# Shaping an antibody against Arabidopsis MTERF1

An arginine, able to both pack and donate hydrogen bonds, sits among leucines, glutamates and small polar residues on a largely helical surface. The target is MTERF1 (MTEF1), a chloroplast transcription termination factor from Arabidopsis thaliana.

Target sequence: AGETSDTGILFREKLIYLQDLNVDPHKALRVNPSLRSAPISSVVSVETLLSSTGLSRPAVGRILDMFPDLLTSDPESEILPVLRFLSNEISISEQDIPKSISRCPRLLISSVDYQLRPALTFLKTLGFVGRDTITSRNTVLLVSNVERTLIPKIEYLEEGLGFTREEVAKMVVRSPALLTYSVDNNLVPKVEFFIEEMRGDVKELKRFPQYFSFSLERKIKPRHRLLKEHGILMPLSEMLKVSDGQFNHWLLELRLRSAERR

Starting antibody Fv: VH: QVQLVESGGGVVRPGRSLRLSCAASGFTFSSYGINWVRQAPGKGLEWVAIISYDGSRTYYRDSVKGRFTISRDDSKNTLYLQMNSLRTEDTAVYYCARHPYLWSGYKTYGMDVWGLGTTVTVSS VL: DIVMTQSPLSLSVTPGEPASISCRSSQSLLHSNGYNYLDWYLQKPGHSPQLLIYLGSNRASGVPDRFSGSGSGTEYTLKISRVEAEDVGVYYCMQALQTPFTFGQGTKLEIK

Predicted complex (target, then binder):
């Protein structure tokens, strides 16, 4: 008879195996109940495929702990197609495959046909081609839904800031992180502060899209407040690219120069 | 099933050429790197060459570099070894062998499928 | 090139008894990713080689659990807990860390 359910020694061996990988067995079983009946050989085959990419055992464990559904995936039909996509269609080198996976483990649970390839196709229309193509460093863009996530961000940059599609495409190709920021929780508040409080010209945001990578509360607002107190005008790049120590030192120097003019 | 079959071996004089073929079936050939490994009569195994899954990287043992060329034709699921300027010390059974699950043959974690070998004899 | 040295080169074992084969490399096969790039192969008489162990300690598909690999760095061991008649052949270790990949000299296992 087949082993359809086993709470004894074989099940405990599976739990020990998971613990050795630093996968929380309780969490894994809660997220993926099918794991209870899965043969340990199937689970080992998933680790074997992931390790073959060059991922370290701790990295494999972290990925499996993050996405326990992988533990019962068929390596050849469900995981290997993603690896082929990264290698053949994105052209990520063998050395960079494990880095890409470590940066974005969600790739491994994503459909090539329904998610990754459609996202890649859309990104190519924005100019992610040639020298500007998707790399191992920004594969996170491929796990974003085109209609629900990528398009709304593009449309906000066009309609909310008054930029053309061509201008927006250039911005996102130069600064792909723009496509990872929330419209409501990041882009909108930072644009509002820039226009209304800093009285900035939106064209500067086109030149310095890294503005959106800085904390509004911890960096943008405090530095703006200090510059305003001292009547100092400064381009965004000079204001934001330097460390707090260098900013404060520079501000002290400008205050000393201001005192000398009086 | 998963299979590799070598062909093209024979008896040739020193300085001549031979082309070995390795026909693959039962797996997605373009996803794997493939090796050539040889074994002289009564001797141990000796790695000869490897080609990556996409053919972009090839590596050879020093004694064959410049004389042997490994290549692949993914449309025919076939690996090749072009052997030029053959020497008597090239006499061996030649095996092709693949890596499991790899798109590249550079980093190996075991050659899991081997052919039966084809015999090359280089003698005057 | 990384030199692989096997010991012993020949081994005669009574059926049912354990066997142990050592493999030493001229430099560490432990990669920074935590894996040991060392494989073990068996070539039975008249056959092509077959994979037994990869990455130091992982059994290949279909390999009986009486075979086990261990070791790290420069020293590796293949153990057979209970030798059977079908285990006769030549055992090779191979480093797969860097090209040119290199085999040990082989260890001939015979039944006594």
């Amino acid at each position: 008879a087949g082993e359809t359910s086993d709470t004894g020694i074989l099940f405990r061996e599976k739990l020990i195996y998971l613990q050795d990988l630093n996968v929380d067995p309780h969490k894994a079983l809660r997220v993926n109940p099918s794991l209870r009946s899965a043969p340990i050989s199937s689970v080992v085959s998933v680790e074997t495929l992931l390790s073959s990419t060059g991922l370290s055992r701790p990295a494999v464990g972290r990925i499996l702990d993050m996405f326990p559904d992988l533990l019962t995936s068929d390596p050849e039909s469900e995981i290997l197609p993603v690896l082929r996509f990264l290698s053949n269609e994105i052209s990520i080198s063998e050395q960079d495959i494990p880095k890409s996976i470590s940066r974005c483990p969600r790739l491994l649970i994503s459909s090539v046909d329904y998610q990754l390839r459609p996202a890649l196709t859309f990104l190519k229309t924005l100019g992610f081609v040639g020298r500007d193509t998707i790399t191992s460093r920004n594969t996170v863009l491929l796990v974003s839904n085109v209609e629900r996530t990528l398009i709304p961000k593009i449309e906000y940059l066009e309609e909310g800031l008054g930029f053309t599609r061509e201008e927006v495409a250039k911005m996102v190709v130069r600064s792909p992180a723009l496509l990872t920021y929330s419209v409501d929780n990041n882009l909108v508040p930072k644009v509002e502060f820039f226009i209304e409080e800093m009285r900035g010209d939106v064209k500067e945001l086109k030149r310095f899209p890294q503005y959106f990578s800085f904390s509004l509360e911890r960096k943008i607002k405090p530095r703006h407040r200090l510059l305003k107190e001292h009547g100092i005008l400064m381009p965004l790049s000079e204001m934001l690219k330097v460390s707090d120590g260098q900013f404060n030192h520079w501000l002290l120097e400008l205050r000393l120069r201001s005192a000398e003019r009086r | 099933q998963v299979q590799l079959v070598e062909s093209g071996g024979g008896v040739v004089r020193p300085g001549r050429s031979l082309r070995l073929s390795c026909a693959a079936s039962g797996f997605t050939f373009s996803s794997y790197g493939i090796n050539w490994v040889r074994q002289a009569p009564g001797k141990g195994l000796e790695w000869v060459a490897i080609i990556s899954y996409d053919g972009s990287r090839t590596y050879y043992r020093d004694s064959v570099k410049g004389r042997f060329t490994i290549s692949r034709d993914d449309s025919k699921n076939t690996l090749y070894l072009q052997m030029n300027s053959l020497r008597t010390e090239d006499t061996a059974v030649y095996y092709c062998a693949r890596h499991p699950y790899l798109w590249s043959g550079y980093k190996t974690y075991g050659m899991d499928v081997w052919g039966l070998g084809t015999t090359v004899t280089v003698s005057s | 090139d990384i030199v692989m040295t096997q010991s012993p080169l020949s081994l005669s074992v009574t059926p049912g008894e354990p066997a142990s084969i050592s493999c030493r490399s001229s430099q560490s096969l432990l990669h920074s990713n935590g894996y040991n790039y060392l494989d073990w192969y068996l070539q039975k008489p008249g056959h092509s080689p077959q994979l037994l162990i990869y990455l130091g300690s992982n059994r290949a598909s279909g390999v009986p659990d009486r075979f086990s690999g261990s070791g790290s760095g420069t020293e590796y061991t293949l153990k057979i807990s209970r030798v059977e008649a079908e285990d006769v052949g030549v055992y090779y270790c191979m480093q797969a860390l860097q090209t040119p990949f290199t085999f040990g000299q082989g260890t001939k296992l015979e039944i006594k």

All structures and effects on binding here are computed, not measured. Antibody residues are marked heavy or light and numbered sequentially along each chain. Each step modifies the current lead, initially the starting design.

## Step 1: lysine in place of heavy Arg57, phenylalanine in place of heavy Tyr109, threonine in place of light Asn33

What do conservative replacements in three loops achieve?

Result: The variant scores as poorly as the start and is dropped. Neither has a reliable pose from which to read contacts.

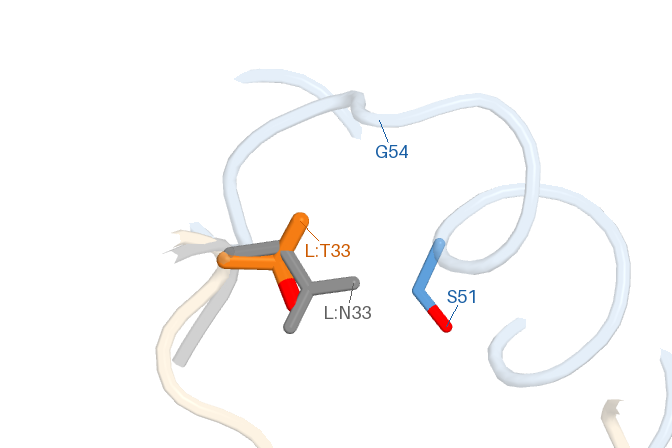
Threonine in place of light Asn33 near target Ser51 and Gly54, old binder overlaid on the new pose, with old side chain gray, new orange and target blue. Each close-up shows one of several predicted models, with close polar atoms joined by dashes; the text goes by what most predictions agree on, which may be fewer bonds.

## Step 2: asparagine in place of heavy Arg57, lysine in place of heavy Thr58, proline in place of heavy Thr108

Does shifting a CDR-H2 charge while restricting the CDR-H3 backbone matter?

Result: The calculation rates this as poorly as the start, which remains the current lead. Its placement on the target is still uncertain.

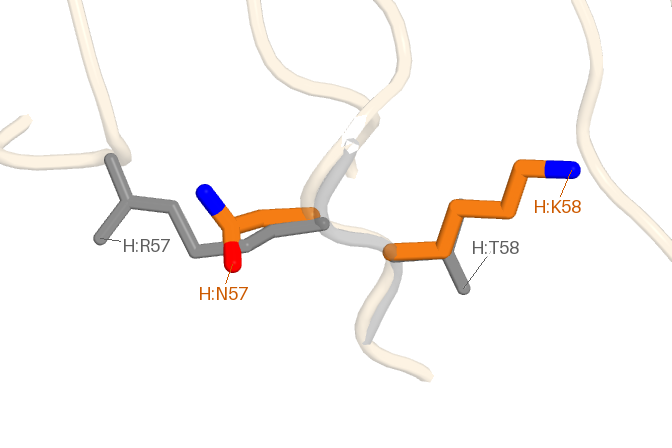
Asparagine and lysine in place of heavy Arg57 and Thr58, old binder overlaid, with no target residue nearby.

## Step 3: glutamate in place of heavy Ser31, glutamine in place of heavy Tyr53, histidine in place of heavy Arg57, asparagine in place of heavy Lys107

How do less positively charged heavy loops fare?

Result: They score no better than the start and yield no dependable pose. Nothing is kept.

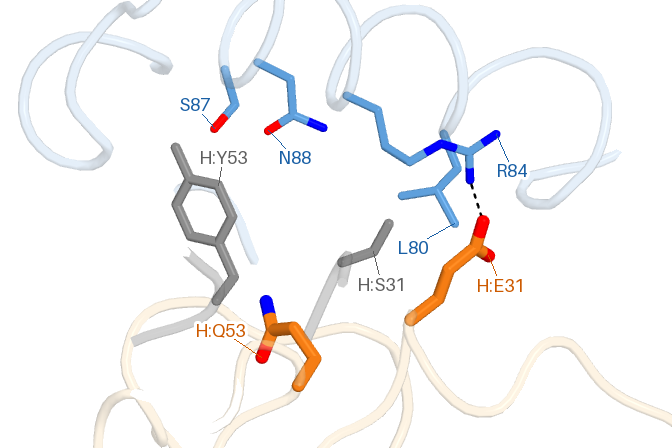
Glutamate and glutamine in place of heavy Ser31 and Tyr53, with target Leu80, Arg84, Ser87 and Asn88.

## Step 4: asparagine in place of heavy Ser31, isoleucine in place of heavy Leu102, phenylalanine in place of heavy Tyr109, tyrosine in place of light Asn58

What follows from uncharged replacements in CDR-H1, CDR-H3 and CDR-L2?

Result: This design is expected to be a far stronger binder and becomes the current lead. A credible pose emerges. Heavy Asn31 rests against target Leu80 and hydrogen-bonds to Arg84. Light Tyr58 lies against target Val44 and Glu47 and hydrogen-bonds to Glu47 and Arg57, its ring and hydroxyl plausibly suiting this partly nonpolar, partly charged patch. Heavy Phe109 meets target Thr48, while heavy Ile102 makes no consistent contact. No single replacement can be credited.

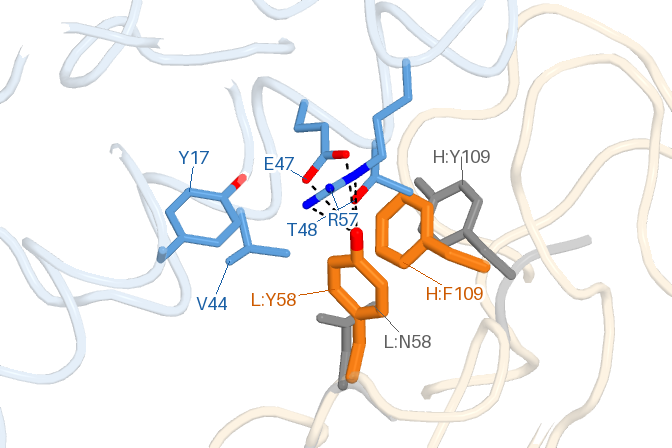
Phenylalanine in place of heavy Tyr109 and tyrosine in place of light Asn58, old binder overlaid, with target Val44, Glu47, Thr48 and Arg57.

## Step 5: arginine in place of heavy Thr28 and Tyr32, glutamate in place of heavy Ser104

How does the interface respond to new charges in CDR-H1 and CDR-H3?

Result: The variant scores below the current lead and is discarded. Heavy Arg28 makes fuller contact with target Glu76, and heavy Arg32 trades tyrosine's packing and hydrogen bond there for a salt bridge. Heavy Ser104 hydrogen-bonds to target Glu94, whereas its replacement bonds to target Ser87 and brings a negative charge near Glu94. Repulsion is a plausible, unisolated cause.

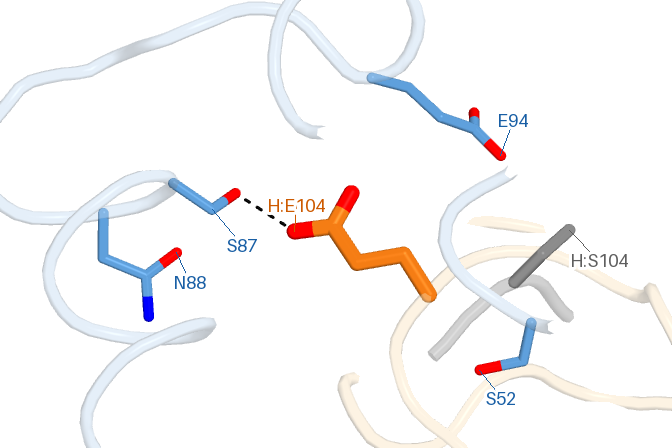
Glutamate in place of heavy Ser104, with target Ser87 and Glu94.

## Step 6: glutamate in place of heavy Ser30, arginine in place of heavy Tyr32, lysine in place of heavy Arg57, methionine in place of heavy Ser104, glutamine in place of heavy Phe109

What happens when all three heavy loops change at the interface?

Result: The score is about level, and the current lead stays. Heavy Glu30 retains a backbone hydrogen bond to target Arg84, heavy Lys57 retains the salt bridge to target Glu94, and heavy Arg32 again pairs with target Glu76. Heavy Met104 exchanges a hydrogen bond for packing against target Thr53 and Glu94. Heavy Gln109 adds hydrogen bonds to target Ser51 and the Thr48 backbone, but heavy Trp103 loses packing. Gains and losses may cancel.

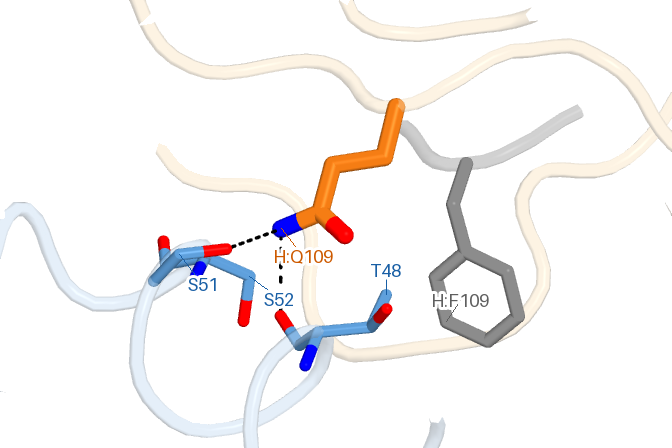
Glutamine in place of heavy Phe109, with target Thr48, Ser51 and Ser52.

## Step 7: asparagine in place of heavy Arg57, lysine in place of heavy Thr58, arginine in place of heavy Lys107, tyrosine in place of light His31, tryptophan in place of light Leu55

What comes of bulkier light residues and rearranged heavy charges?

Result: The calculation slightly favors this design, which becomes the current lead. Light Trp55 in CDR-L2 reaches target Thr48 and Ser51, where leucine makes no lasting contact. Its broad ring may offset the lost salt bridge from heavy Arg57 to target Glu94. Heavy 107 still only grazes target Ser52, and the other new residues have no regular partner.

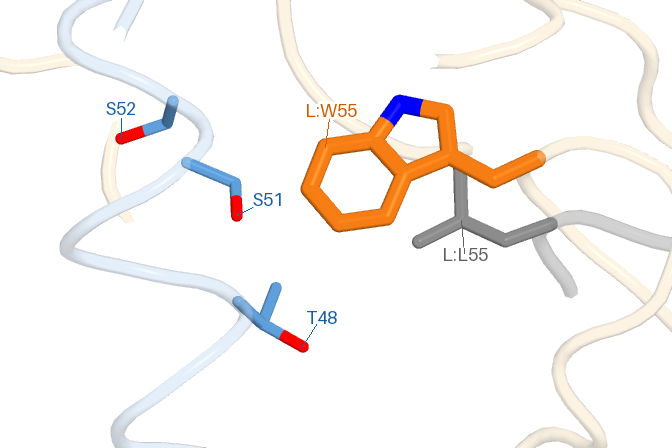
Tryptophan in place of light Leu55, with target Thr48, Ser51 and Ser52.

## Step 8: tyrosine in place of light Ser61

Does another ring in CDR-L2 make a difference?

Result: Predicted binding is about unchanged, so serine stays. Serine has no stable contact, and tyrosine merely brushes target Glu3 and Ser41, probably too lightly to matter.

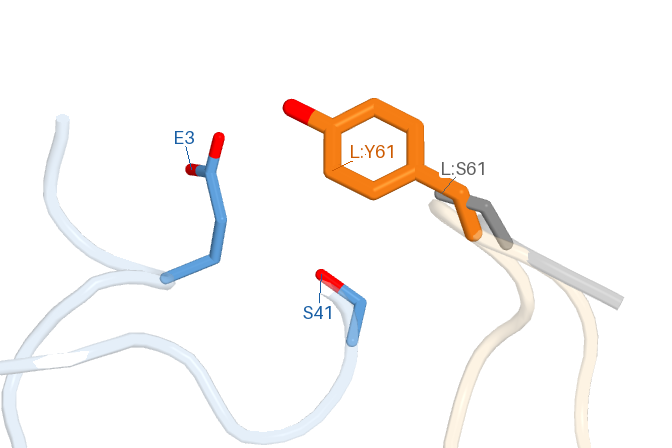
Tyrosine in place of light Ser61, with target Glu3 and Ser41.

## Step 9: aspartate in place of heavy Ser30, histidine in place of heavy Asn31, tryptophan in place of heavy Tyr53

What if the residues around target Arg84 change together?

Result: The variant is expected to be a far weaker binder and is dropped. In the current lead, the heavy Ser30 backbone and heavy Asn31 hydrogen-bond to target Arg84, with heavy Tyr53 stacked against it. The larger replacements might crowd this cluster, but no trustworthy pose remains to show it.

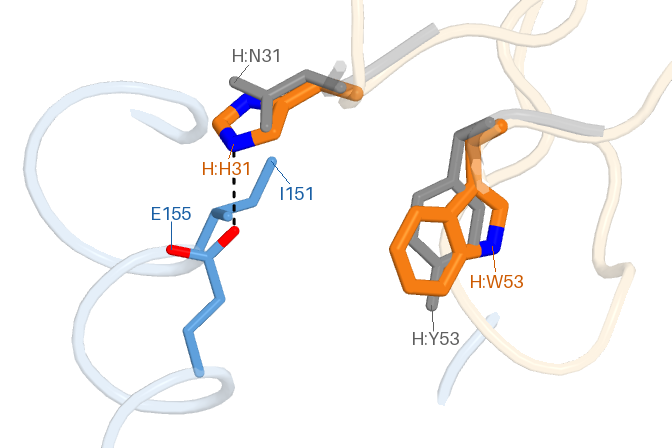
Histidine and tryptophan in place of heavy Asn31 and Tyr53, old binder overlaid, with target Ile151 and Glu155.

## Step 10: aspartate in place of heavy Ser30, tryptophan in place of heavy Tyr53, tyrosine in place of heavy Phe109

How do two of those replacements fare alongside an extra CDR-H3 hydroxyl?

Result: They score about level with the current lead, which stays. Heavy Asp30 and Trp53 preserve the contacts with target Arg84, and heavy Tyr109 touches target Ser52 as well as Thr48. This casts suspicion on the histidine in step 9, although heavy Tyr109 could be compensating here.

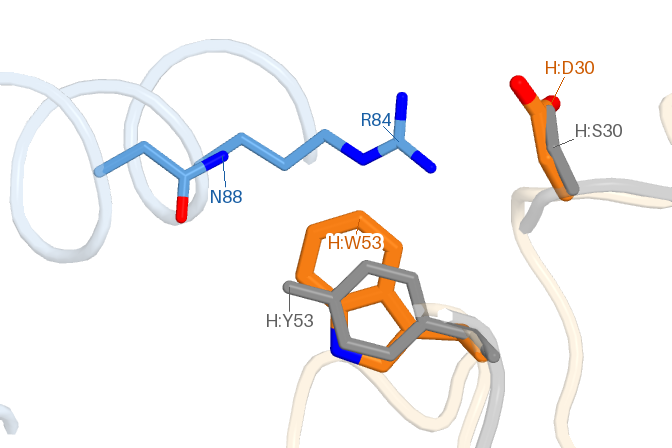
Tryptophan and aspartate in place of heavy Tyr53 and Ser30, with target Arg84 and Asn88.

## Step 11: histidine in place of heavy Asn31, valine in place of heavy Trp103

What if CDR-H1 gains a ring and CDR-H3 gives one up?

Result: The pair is strongly disfavored by the calculation and is not kept. Heavy Trp103 spans target Ser52, Thr53, Ser87, Glu94 and Ile97, while valine reaches only target Leu83. Heavy His31 keeps asparagine's partners, target Glu76, Leu80 and Arg84, holding the last through its backbone. Lost tryptophan packing is a likely cause, though histidine may share the blame.

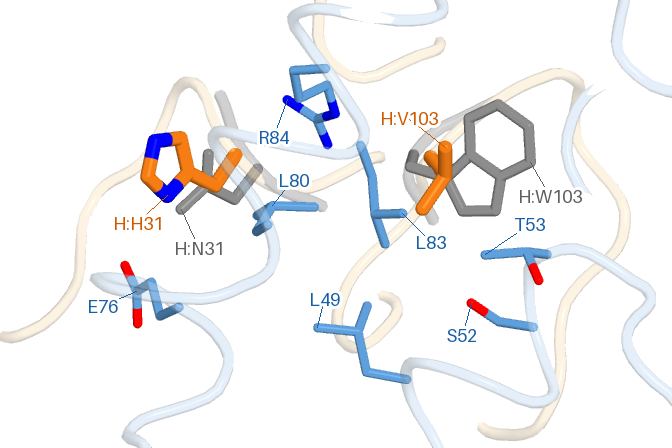
Valine and histidine in place of heavy Trp103 and Asn31, with target Thr53, Glu76, Leu83 and Arg84.

## Step 12: tryptophan in place of heavy Tyr53, lysine in place of heavy Arg107, histidine in place of light Tyr31

How does a larger CDR-H2 ring combine with two restored starting residues?

Result: It scores far below the current lead, loses its reliable pose and is dropped. Contacts explain little, since the two restored positions scarcely engage the target in the current lead. Heavy Tyr53 does lie against target Arg84, yet tryptophan is tolerated there in step 10, suggesting that context matters.

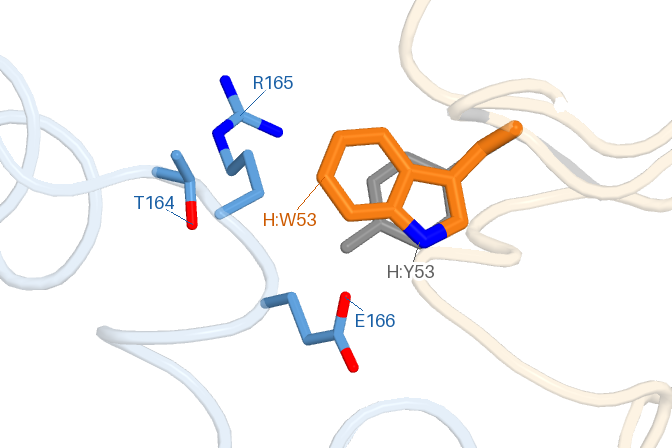
Tryptophan in place of heavy Tyr53, old binder overlaid, with target Thr164, Arg165 and Glu166.

## Step 13: serine in place of heavy Gly105, glycine in place of heavy Tyr106

What does moving a glycine along CDR-H3 do?

Result: A stronger binder is expected, and it becomes the current lead. Heavy Gly105 only skims target Glu94, and neither the tyrosine nor the new residues contact the target consistently. Elsewhere, heavy Phe109 gains target Ser52, heavy Trp103 loses target Ile97, and heavy Ser30 loses its bond to target Arg84. These contacts do not explain the gain, which may reflect a more comfortable loop shape.

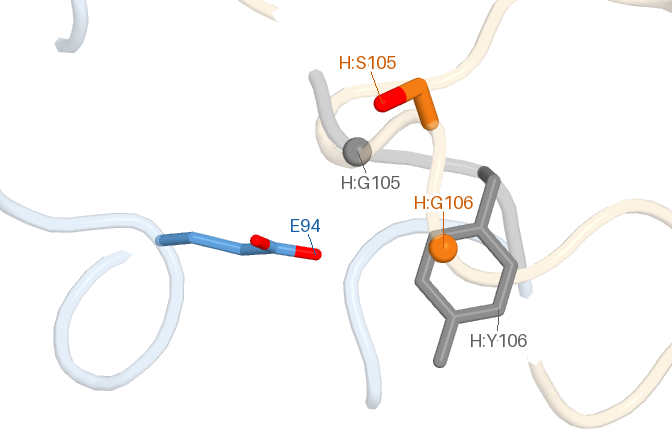
Serine and glycine in place of heavy Gly105 and Tyr106, with target Glu94.

## Step 14: aspartate in place of heavy Ser30, isoleucine in place of heavy Lys58, phenylalanine in place of heavy Trp103

How does a smaller CDR-H3 aromatic fare with these charge changes?

Result: The calculation disfavors the variant, so it is set aside. Heavy Phe103 keeps target Thr53 and Glu94 and gains Ser52, but loses Leu83. Heavy Asp30 restores a backbone bond to target Arg84, and heavy 58 remains unengaged. Reduced nonpolar coverage may be responsible, though it is not tested alone.

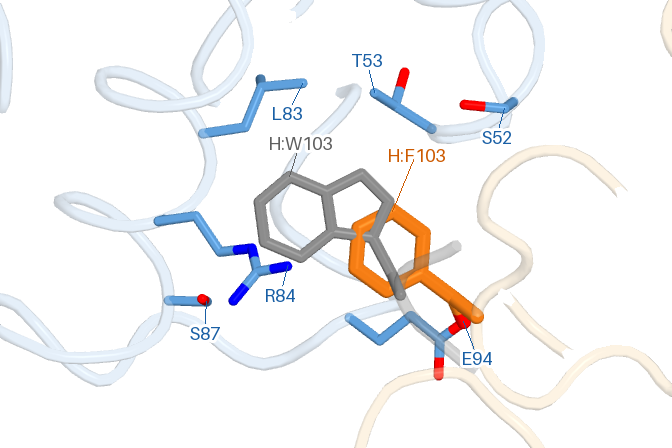
Phenylalanine in place of heavy Trp103, with target Ser52, Thr53, Leu83 and Glu94.

## Step 15: serine in place of heavy Asn57, tryptophan in place of heavy Tyr101, threonine in place of heavy Ser104

What is the effect of enlarging two CDR-H3 contact residues?

Result: Expected binding is about the same, and the current lead stands. Heavy Trp101 keeps tyrosine's partners, target Leu49, Pro75 and Glu76, and adds target Ser45, Thr48 and Leu80. Heavy Thr104 retains a side-chain hydrogen bond to target Glu94 but loses the backbone one, while heavy 57 stays unengaged. Heavy Trp103 loses target Thr53, so the added packing may be offset.

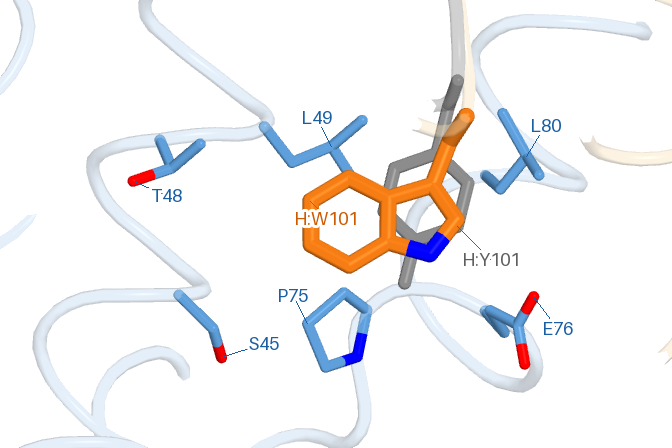
Tryptophan in place of heavy Tyr101, with target Leu49, Pro75, Glu76 and Leu80.

## The final design and the target's preferences

The best design comes from step 13 and also carries the replacements of steps 4 and 7. It scores far above the start, with moderate confidence in its predicted interface.

Final sequence: VH: QVQLVESGGGVVRPGRSLRLSCAASGFTFSNYGINWVRQAPGKGLEWVAIISYDGSNKYYRDSVKGRFTISRDDSKNTLYLQMNSLRTEDTAVYYCARHPYIWSSGRTFGMDVWGLGTTVTVSS VL: DIVMTQSPLSLSVTPGEPASISCRSSQSLLYSNGYNYLDWYLQKPGHSPQLLIYWGSYRASGVPDRFSGSGSGTEYTLKISRVEAEDVGVYYCMQALQTPFTFGQGTKLEIK

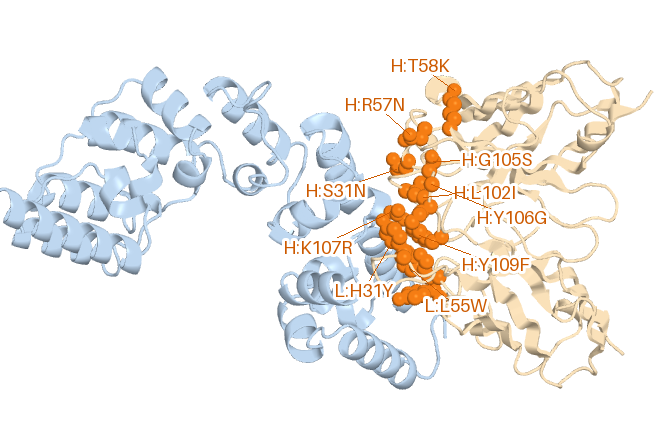
The final complex, target pale blue and binder pale orange, with side chains that differ from the start as orange spheres.

The predictions favor aromatic coverage of the target helix around Thr48 and Ser51, supplied by light Tyr35, Tyr54, Trp55 and Tyr58, with the tyrosines adding hydrogen bonds. Nearby heavy 109 appears more permissive, accepting phenylalanine, tyrosine or glutamine in the combinations tried.

They also favor large rings at heavy 101, against target Leu49 and Pro75, and at heavy 103, where tryptophan spans target Thr53, Leu83 and Glu94. A compact amide at heavy 31 links target Glu76 and Arg84, supported by heavy Tyr32 and Tyr53. An uncharged residue such as serine at heavy 104 suits target Glu94.

The choices to avoid, all inferred from grouped replacements, are a smaller side chain at heavy 103, an acid at heavy 104 and histidine at heavy 31. Tryptophan at heavy 53 looks risky, and extra contact alone does not ensure stronger predicted binding.